Q: The target is ribosome-binding factor A from a Candidatus Acetothermia bacterium: MNPRVKARIEAEIQRELSDIIATELRDPVLKEFLPDIVGVELSANGQRATVYVFAGDEALREAVLSALARDAGFLRTELAHRMDLRRVPTLRFAWEDPLKRWPL

The starting nanobody, numbered sequentially along its chain, is: QVQLVESGGGLVQAGGTLKLSCAASGSVSGISSMAWYRQAPGKQRELVASIFDDGRIYYADSVKGRFTISKDNAENTLYLRMNSLKPEDTAVYYCKALVDYRGGYYDYWGQGTQVTVSS

Co-folded model of the target and the binder:
Amino acid sequence: MNPRVKARIEAEIQRELSDIIATELRDPVLKEFLPDIVGVELSANGQRATVYVFAGDEALREAVLSALARDAGFLRTELAHRMDLRRVPTLRFAWEDPLKRWPL
Amino acid sequence: QVQLVESGGGLVQAGGTLKLSCAASGSVSGISSMAWYRQAPGKQRELVASIFDDGRIYYADSVKGRFTISKDNAENTLYLRMNSLKPEDTAVYYCKALVDYRGGYYDYWGQGTQVTVSS
Repeated sequence: MNPRVKARIEAEIQRELSDIIATELRDPVLKEFLPDIVGVELSANGQRATVYVFAGDEALREAVLSALARDAGFLRTELAHRMDLRRVPTLRFAWEDPLKRWPL
Repeated sequence: QVQLVESGGGLVQAGGTLKLSCAASGSVSGISSMAWYRQAPGKQRELVASIFDDGRIYYADSVKGRFTISKDNAENTLYLRMNSLKPEDTAVYYCKALVDYRGGYYDYWGQGTQVTVSS
């Protein structure tokens, strides 16, 4: 995939998923512990997207990741409705503290 | 509409214990979760503890093992028992309710109660 196209799709996924989580999702755990999406990494074939999230406290990792995994099907469906992609990637969620990421 | 009134704040010595209360009134049947947040001077508001209507409880790492959240459903009152208090626990403590109403979630906040822990 063209690196510029990949980066554009990654940025668009980040924007759209952030909005879906904030406005469309009916999961009280994610409403209470609203995570920030700090990055998106699309696979080389575009079939998978890793979504990096953080909610401000390590103690919330399991609660937030478990809720996102539970809601992944809904999130992918809403993403498909909002984006004009040939293939909508499957979603995986990972935890990443942006301050730990930055030191590099 | 939900109204939240906190009480129980005050001045306490390091190592001490304090119990906060938050009385909820109004349209309380839609409460999905209640939580304690705190804001220290010069810092952003942060989660302290949360309890959901299905009984799930979450604590911030900084208070885990020292603080206990609980709720009396008959009185619609949220509690925070704070043991082994440290000066870094000094903050205004806010009660929050998350209410599910007609397909939307709404936040309601109390006015806060000051907790000051002297060294």

A: Every structure here, and every verdict on whether binding rises, falls or holds, comes from computation rather than measurement.

Q: What happens with A35N in CDR1 and Y58V in CDR2? The binder's Ala35 only grazes the target's Glu32, while Tyr58 rests on the target's Phe33 and Ala63.

A: The variant ranks higher and becomes the parent sequence. Asn35 packs against Glu32, and Val58 keeps Phe33 but gives up Ala63. Nearby binder contacts shift too, with Ser32 gaining the target's Pro28 and Leu47 losing its Leu60. The pair may fit more snugly, though neither swap can be credited alone.

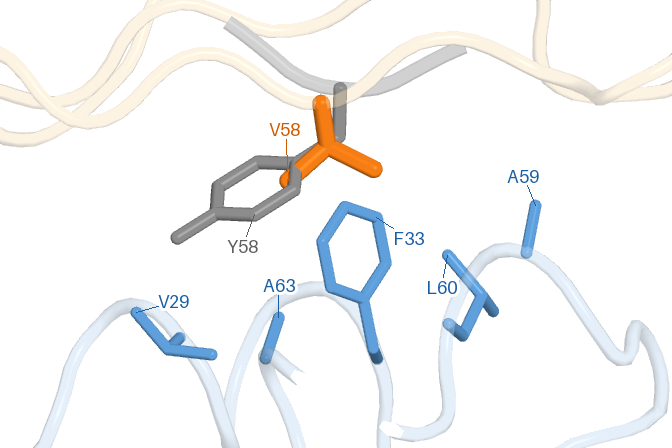
Y58V, with the old side chain gray, the new one orange, and target residues Val29, Phe33, Ala59, Leu60 and Ala63 blue. The close-ups each come from a single predicted structure, whose polar contacts are dashed; only those that persist from model to model count as bonds in the text.

Q: Tyr105 in CDR3 lies against the target's Arg26, Pro28 and Lys31. What does Y105A do?

A: It ranks far lower, with no reliable bound arrangement. The ring probably supplies a broad surface for the proline and the long basic side chains, which a methyl group cannot replace.

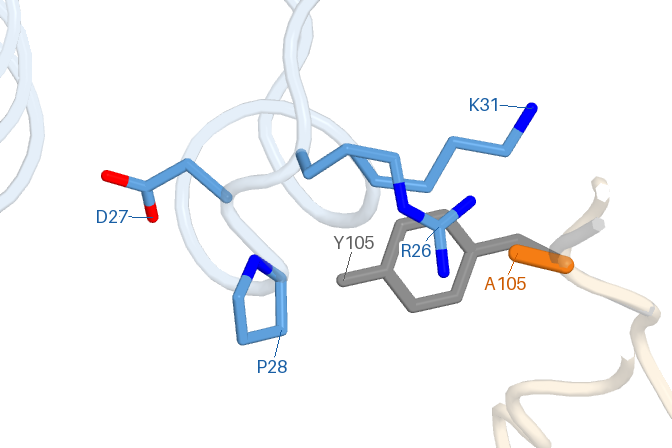
Y105A overlaid on the parent's pose, near target Arg26, Asp27, Pro28 and Lys31.

Q: And D53G with L98F? Asp53 in CDR2 brushes the target's Pro28, and Leu98 in CDR3 packs against Pro28 and Lys31.

A: Predicted affinity decreases sharply, and the placement becomes uncertain. Phenylalanine may be too bulky for the leucine's space, or glycine may loosen CDR2.

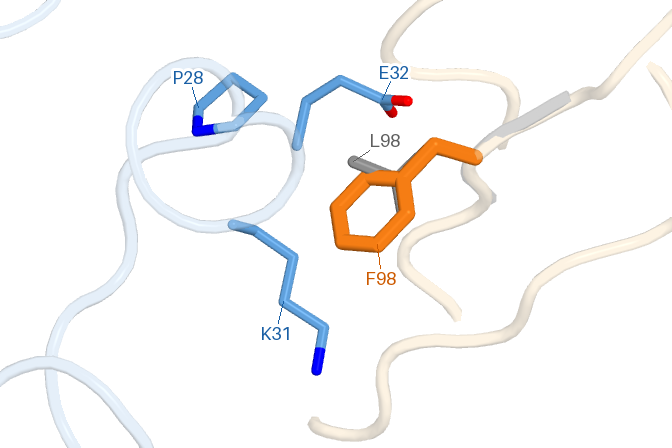
L98F overlaid on the parent's pose, near target Pro28, Lys31 and Glu32.

Q: Take S32V and F52V. The binder's Ser32 touches the target's Pro28, and its Phe52 contacts Pro28, Val29, Glu32 and Phe33.

A: This pair underperforms badly in silico and yields no dependable complex. Valine probably cannot cover the largely nonpolar patch under the ring, although S32V may contribute.

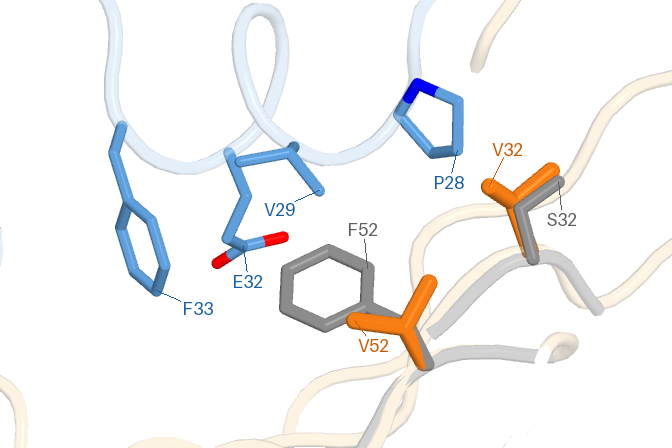
F52V and S32V overlaid on the parent's pose, near target Pro28, Val29, Glu32 and Phe33.

Q: Arg56 in CDR2 sits near the target's like-charged Arg70, and Asp100 in CDR3 forms a salt bridge with the target's Arg26. How do R56D and D100T fare?

A: They rank far lower, with no trustworthy pose. Threonine cannot make the salt bridge, which may outweigh any relief of repulsion, but Asp56 could also be unfavorable.

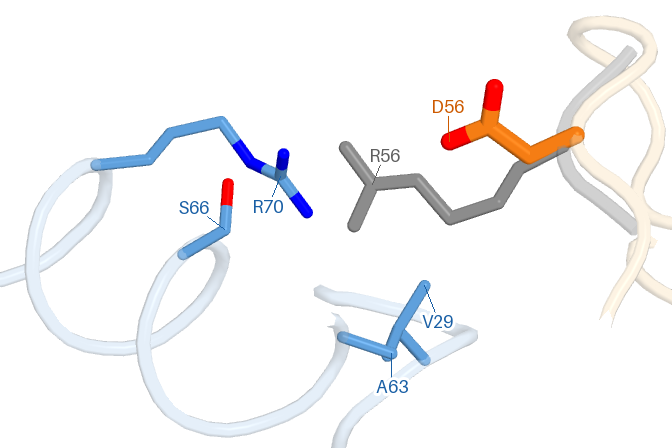
R56D overlaid on the parent's pose, near target Val29, Ala63, Ser66 and Arg70.

Q: The binder's Val58 leans on the target's Phe33. What about V58A?

A: Predicted affinity decreases steeply, and the binder has no clear placement. Both tyrosine and valine reach Phe33, so the position seems to need more nonpolar bulk than alanine offers.

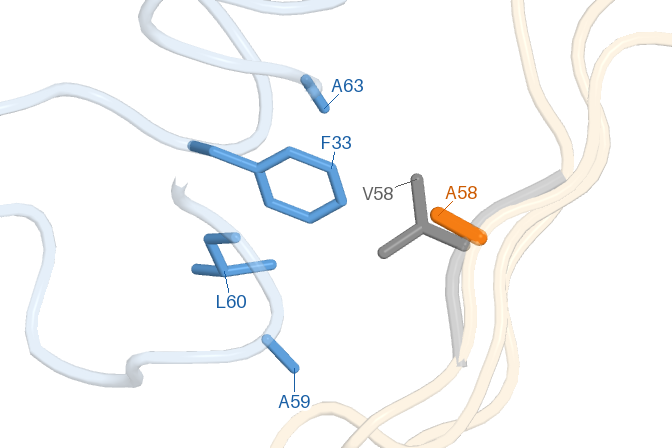
V58A overlaid on the parent's pose, near target Phe33, Ala59, Leu60 and Ala63.

Q: How about F52L with R56T? Phe52 covers the target's patch from Pro28 to Phe33, and Arg56 is near the target's Arg70.

A: The variant ranks much lower, and no convincing complex emerges. Leucine is hydrophobic but has no flat aromatic face, which this patch may need. The threonine's share is unknown.

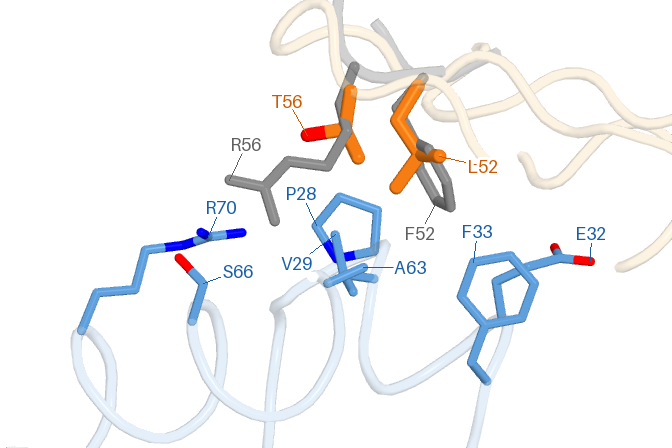
F52L and R56T, near target Pro28, Val29, Glu32, Phe33, Ala63, Ser66 and Arg70.

Q: Asp54 in CDR2 has no lasting contact with the target, and Gly104 in CDR3 just skims its Arg26. What comes of D54S and G104R?

A: The pair outperforms the parent sequence in silico and is carried forward. Neither new residue holds a steady contact, though the binder's Arg56 is no longer close to the target's Arg70. That may ease repulsion, but the contacts do not really explain the gain.

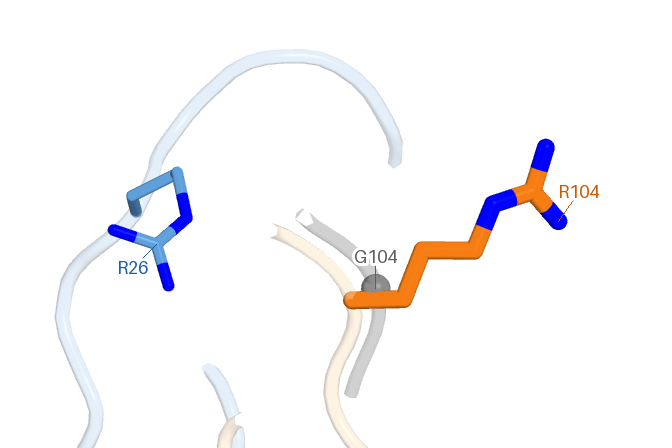
G104R, near target Arg26.

Q: Arg56 now rests on the target's Ala63 and hydrogen-bonds to its Ser66, while the backbone of the binder's Gly103 bonds to Arg26. What do R56K and G103T do?

A: Predicted affinity is about unchanged, so the parent sequence stays. Lys56 keeps Ala63 and trades Ser66 for a salt bridge with the target's Glu62, perhaps an even exchange. Thr103 retains the bond to Arg26, which uses only the backbone.

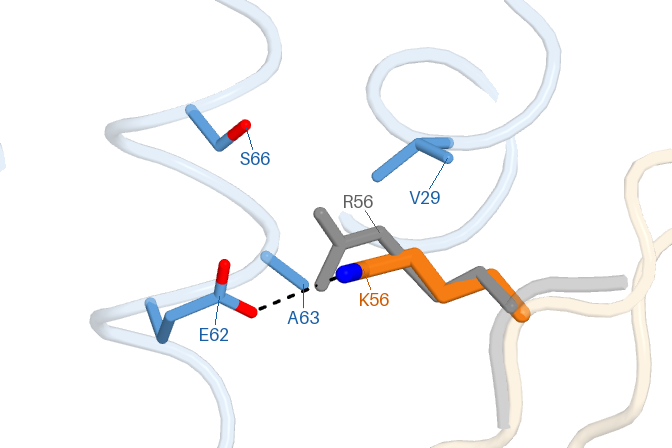
R56K, near target Val29, Glu62, Ala63 and Ser66.

Q: Consider S33D and S50W. Ser33 in CDR1 hydrogen-bonds to the target's Glu32, and Ser50 in CDR2 lightly meets its Phe33.

A: Together they rank far lower, without a credible pose. Aspartate would put a negative charge beside Glu32, and tryptophan may crowd the interface. Either could suffice.

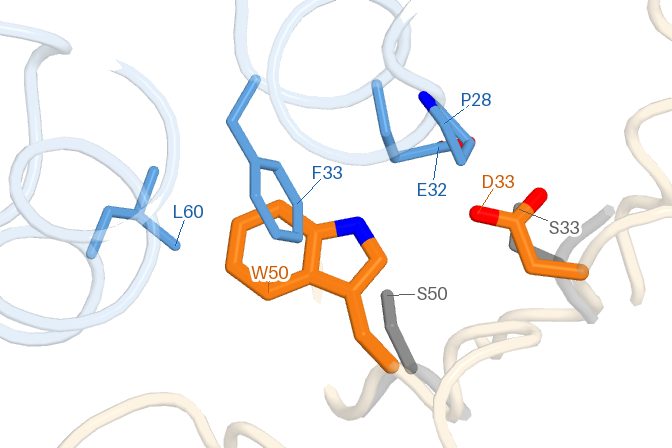
S50W and S33D overlaid on the parent's pose, near target Pro28, Glu32, Phe33 and Leu60.

Q: And S50I alone, at that light contact with the target's Phe33?

A: It underperforms heavily in silico, leaving the bound position unresolved. A hydrophobic neighbor might seem to suit phenylalanine, but there is probably little room beyond a serine.

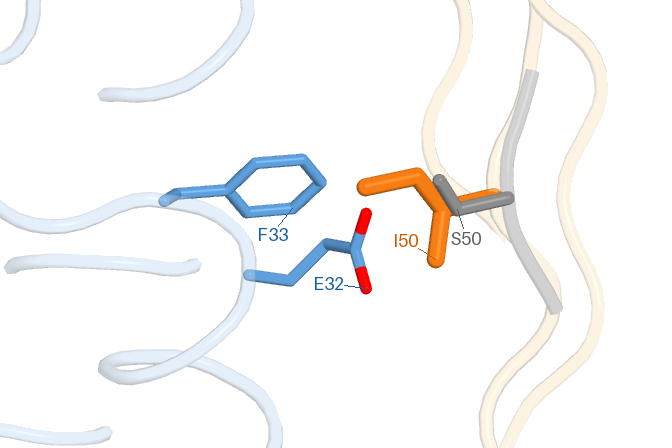
S50I overlaid on the parent's pose, near target Glu32 and Phe33.

Q: What about R56Y with D100Q? Arg56 contacts the target's Ala63 and Ser66, and Asp100 pairs with its Arg26.

A: This variant ranks lower. Tyr56 keeps only Ala63, and Gln100 finds no stable partner. The binder's Tyr105 gains a hydrogen bond to the Arg26 backbone, while its Ser32 leaves Pro28. The missing salt bridge is a plausible cost, though the tyrosine swap may matter too.

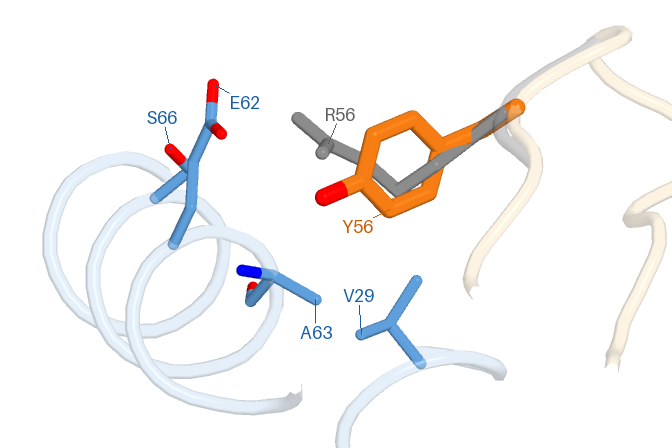
R56Y, near target Val29, Glu62, Ala63 and Ser66.

Q: In this parent sequence, Asn35 only grazes the target's Glu32, and Leu98 packs against its Pro28 and Lys31. How do N35R and L98A turn out?

A: Predicted affinity decreases greatly, and no pose can be trusted. Arginine complements glutamate in charge but may be too long here, while alanine would leave a gap over Pro28.

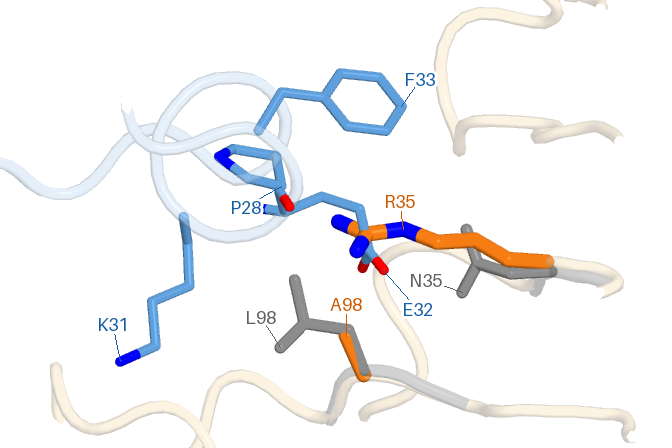
N35R and L98A overlaid on the parent's pose, near target Pro28, Lys31, Glu32 and Phe33.

Q: What does R56L do by itself, replacing the arginine that meets the target's Ala63 and Ser66?

A: It ranks higher and gives the new parent sequence. Leu56 makes only faint contact with the target's Val29 and Ala63, and the hydrogen bond is gone. A moderate, uncharged side chain may suit this nonpolar edge, but such light contacts leave the reason uncertain.

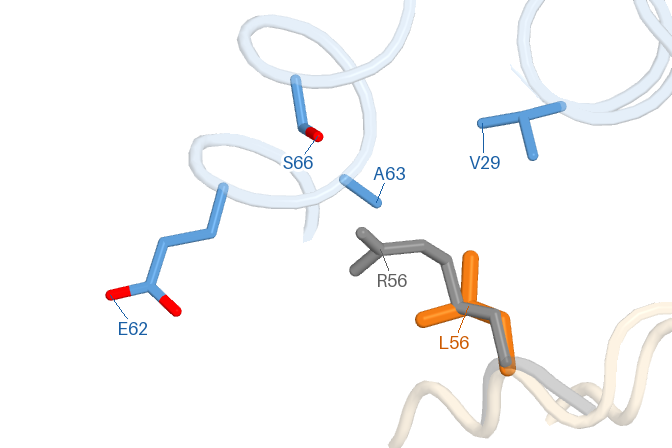
R56L, near target Val29, Glu62, Ala63 and Ser66.

Q: Leu56 brushes the target's Val29 and Ala63. And L56F?

A: Predicted affinity decreases. Phe56 packs more firmly against Ala63 but no longer meets Val29. As the tyrosine variant also suggests, a rigid ring may fit this edge less well, despite the closer contact.

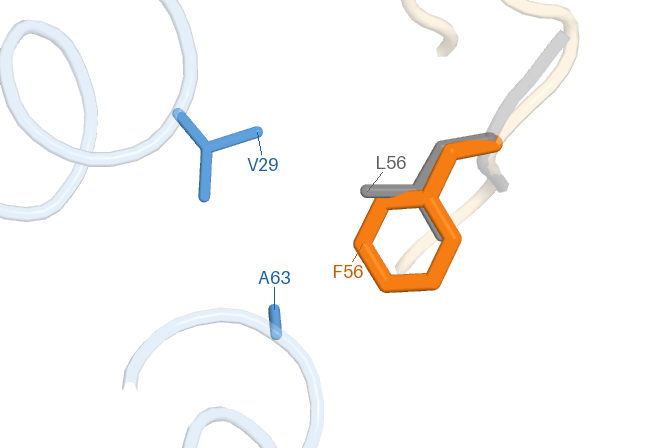
L56F, near target Val29 and Ala63.

Q: Asn35 currently packs against the target's Glu32, and Leu98 against its Pro28 and Lys31. What happens with N35A and L98A?

A: The variant ranks far lower. Ala35 scarcely reaches Glu32, and Ala98 has no steady contact. The binder also loses its hydrogen bonds from Ser33 to Glu32 and from Gly103 to Arg26, and its Asp107 comes near the like-charged Glu32. Since the starting design accommodates Ala35, losing the leucine is the likelier cause.

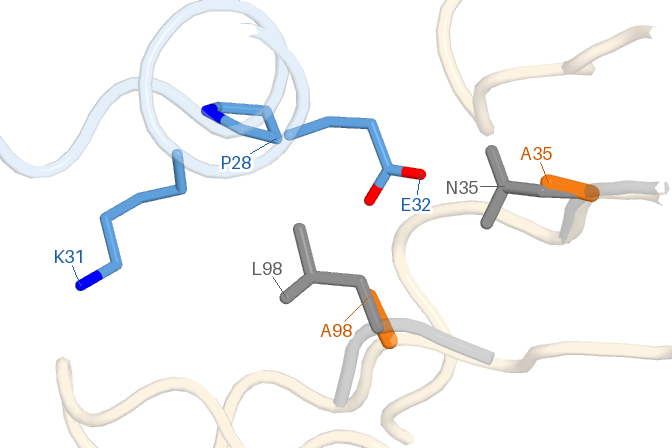
L98A and N35A, near target Pro28, Lys31 and Glu32.

Q: How do F52Y and D100N fare? Phe52 sits on the target's Pro28, Val29, Glu32 and Phe33, and Asp100 bridges to its Arg26.

A: They underperform by a wide margin in silico, with no settled pose. Both swaps look conservative, yet tyrosine adds a hydroxyl to a closely packed site and asparagine removes the charge. Their effects cannot be separated.

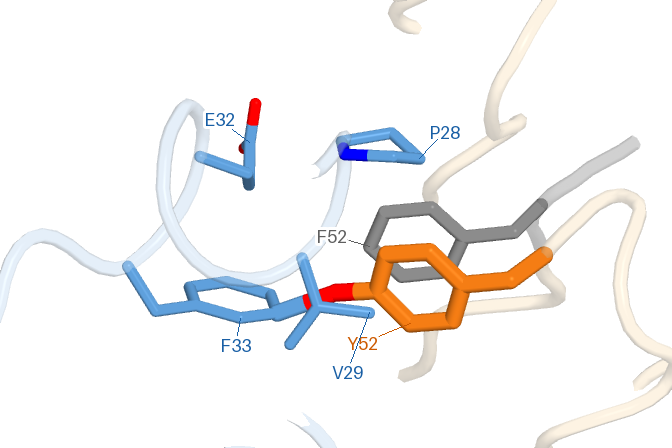
F52Y, near target Pro28, Val29, Glu32 and Phe33.

Q: What about S50W with D100E? Ser50 is at the fringe of the target's Phe33, and Asp100 pairs with its Arg26.

A: Predicted affinity decreases sharply. Trp50 hydrogen-bonds to the target's Glu32 and packs against Glu32, Phe33 and Leu60. However, the binder's Leu47, Asp61 and Lys96 lose their packing on Phe33, Ala59 and Glu32 respectively, and its Asp107 approaches Glu32. Glu100 keeps the charge but loses the salt bridge. Tryptophan may displace its neighbors, and the acid's length may matter.

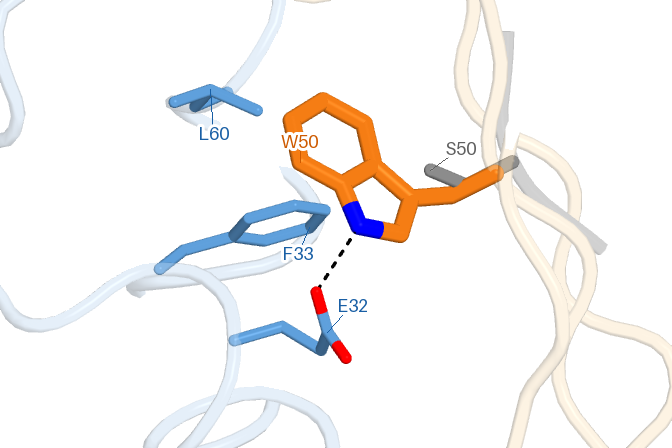
S50W, near target Glu32, Phe33 and Leu60.

Q: And N35D with D100Y, where Asn35 lies against the target's Glu32 and Asp100 bridges to its Arg26?

A: This pair ranks much lower and gives no reliable complex. Asp35 would probably repel Glu32, while tyrosine gives up the charge pairing with Arg26.

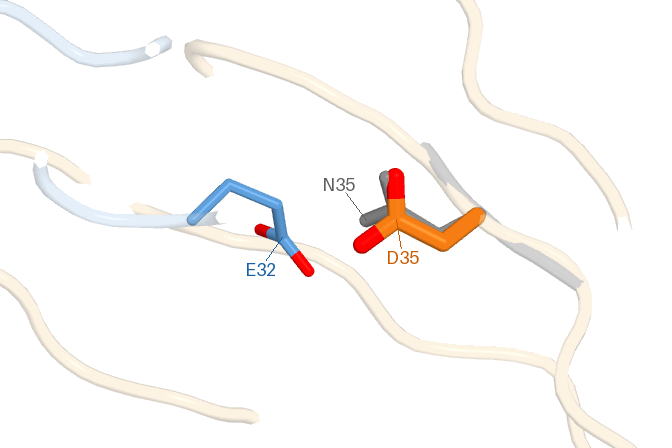
N35D overlaid on the parent's pose, near target Glu32.

Q: Which design comes out best overall?

A: The one carrying A35N, D54S, R56L, Y58V and G104R. It ranks far higher than the start, with moderate confidence in its predicted interface. Its sequence is: QVQLVESGGGLVQAGGTLKLSCAASGSVSGISSMNWYRQAPGKQRELVASIFDSGLIVYADSVKGRFTISKDNAENTLYLRMNSLKPEDTAVYYCKALVDYRGRYYDYWGQGTQVTVSS

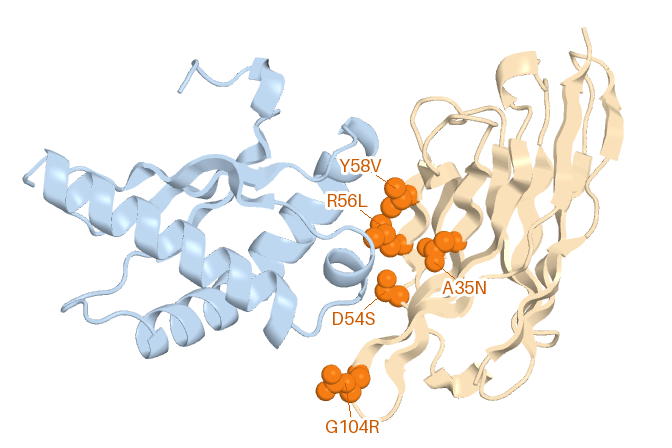
The final complex, with the target pale blue, the binder pale orange and side chains that differ from the start as orange spheres.

Q: What does this target want from a binder?

A: The predictions favor close nonpolar packing around the target's Pro28, Val29, Lys31 and Phe33. The binder supplies it through the rings of Phe52 and Tyr105, together with Leu98, Val58 and the framework's Leu47. Single swaps support keeping bulk at 105 and 58, while the evidence for 52 and 98 comes from pairs.

They also favor matching partners for the target's charges. Its Glu32 takes hydrogen bonds from the binder's Ser33 and Tyr37, a salt bridge from Lys96 and packing from Asn35. Its Arg26 pairs with Asp100 and the backbone at 103. Every variant replacing Asp100 ranks lower, although each carries another swap.

At the binder's position 56, the predictions prefer leucine to arginine or phenylalanine, and position 50 does best staying small. They disfavor acids beside the target's Glu32, trimming the main packing residues, and adding bulk that gains contacts at its neighbors' expense.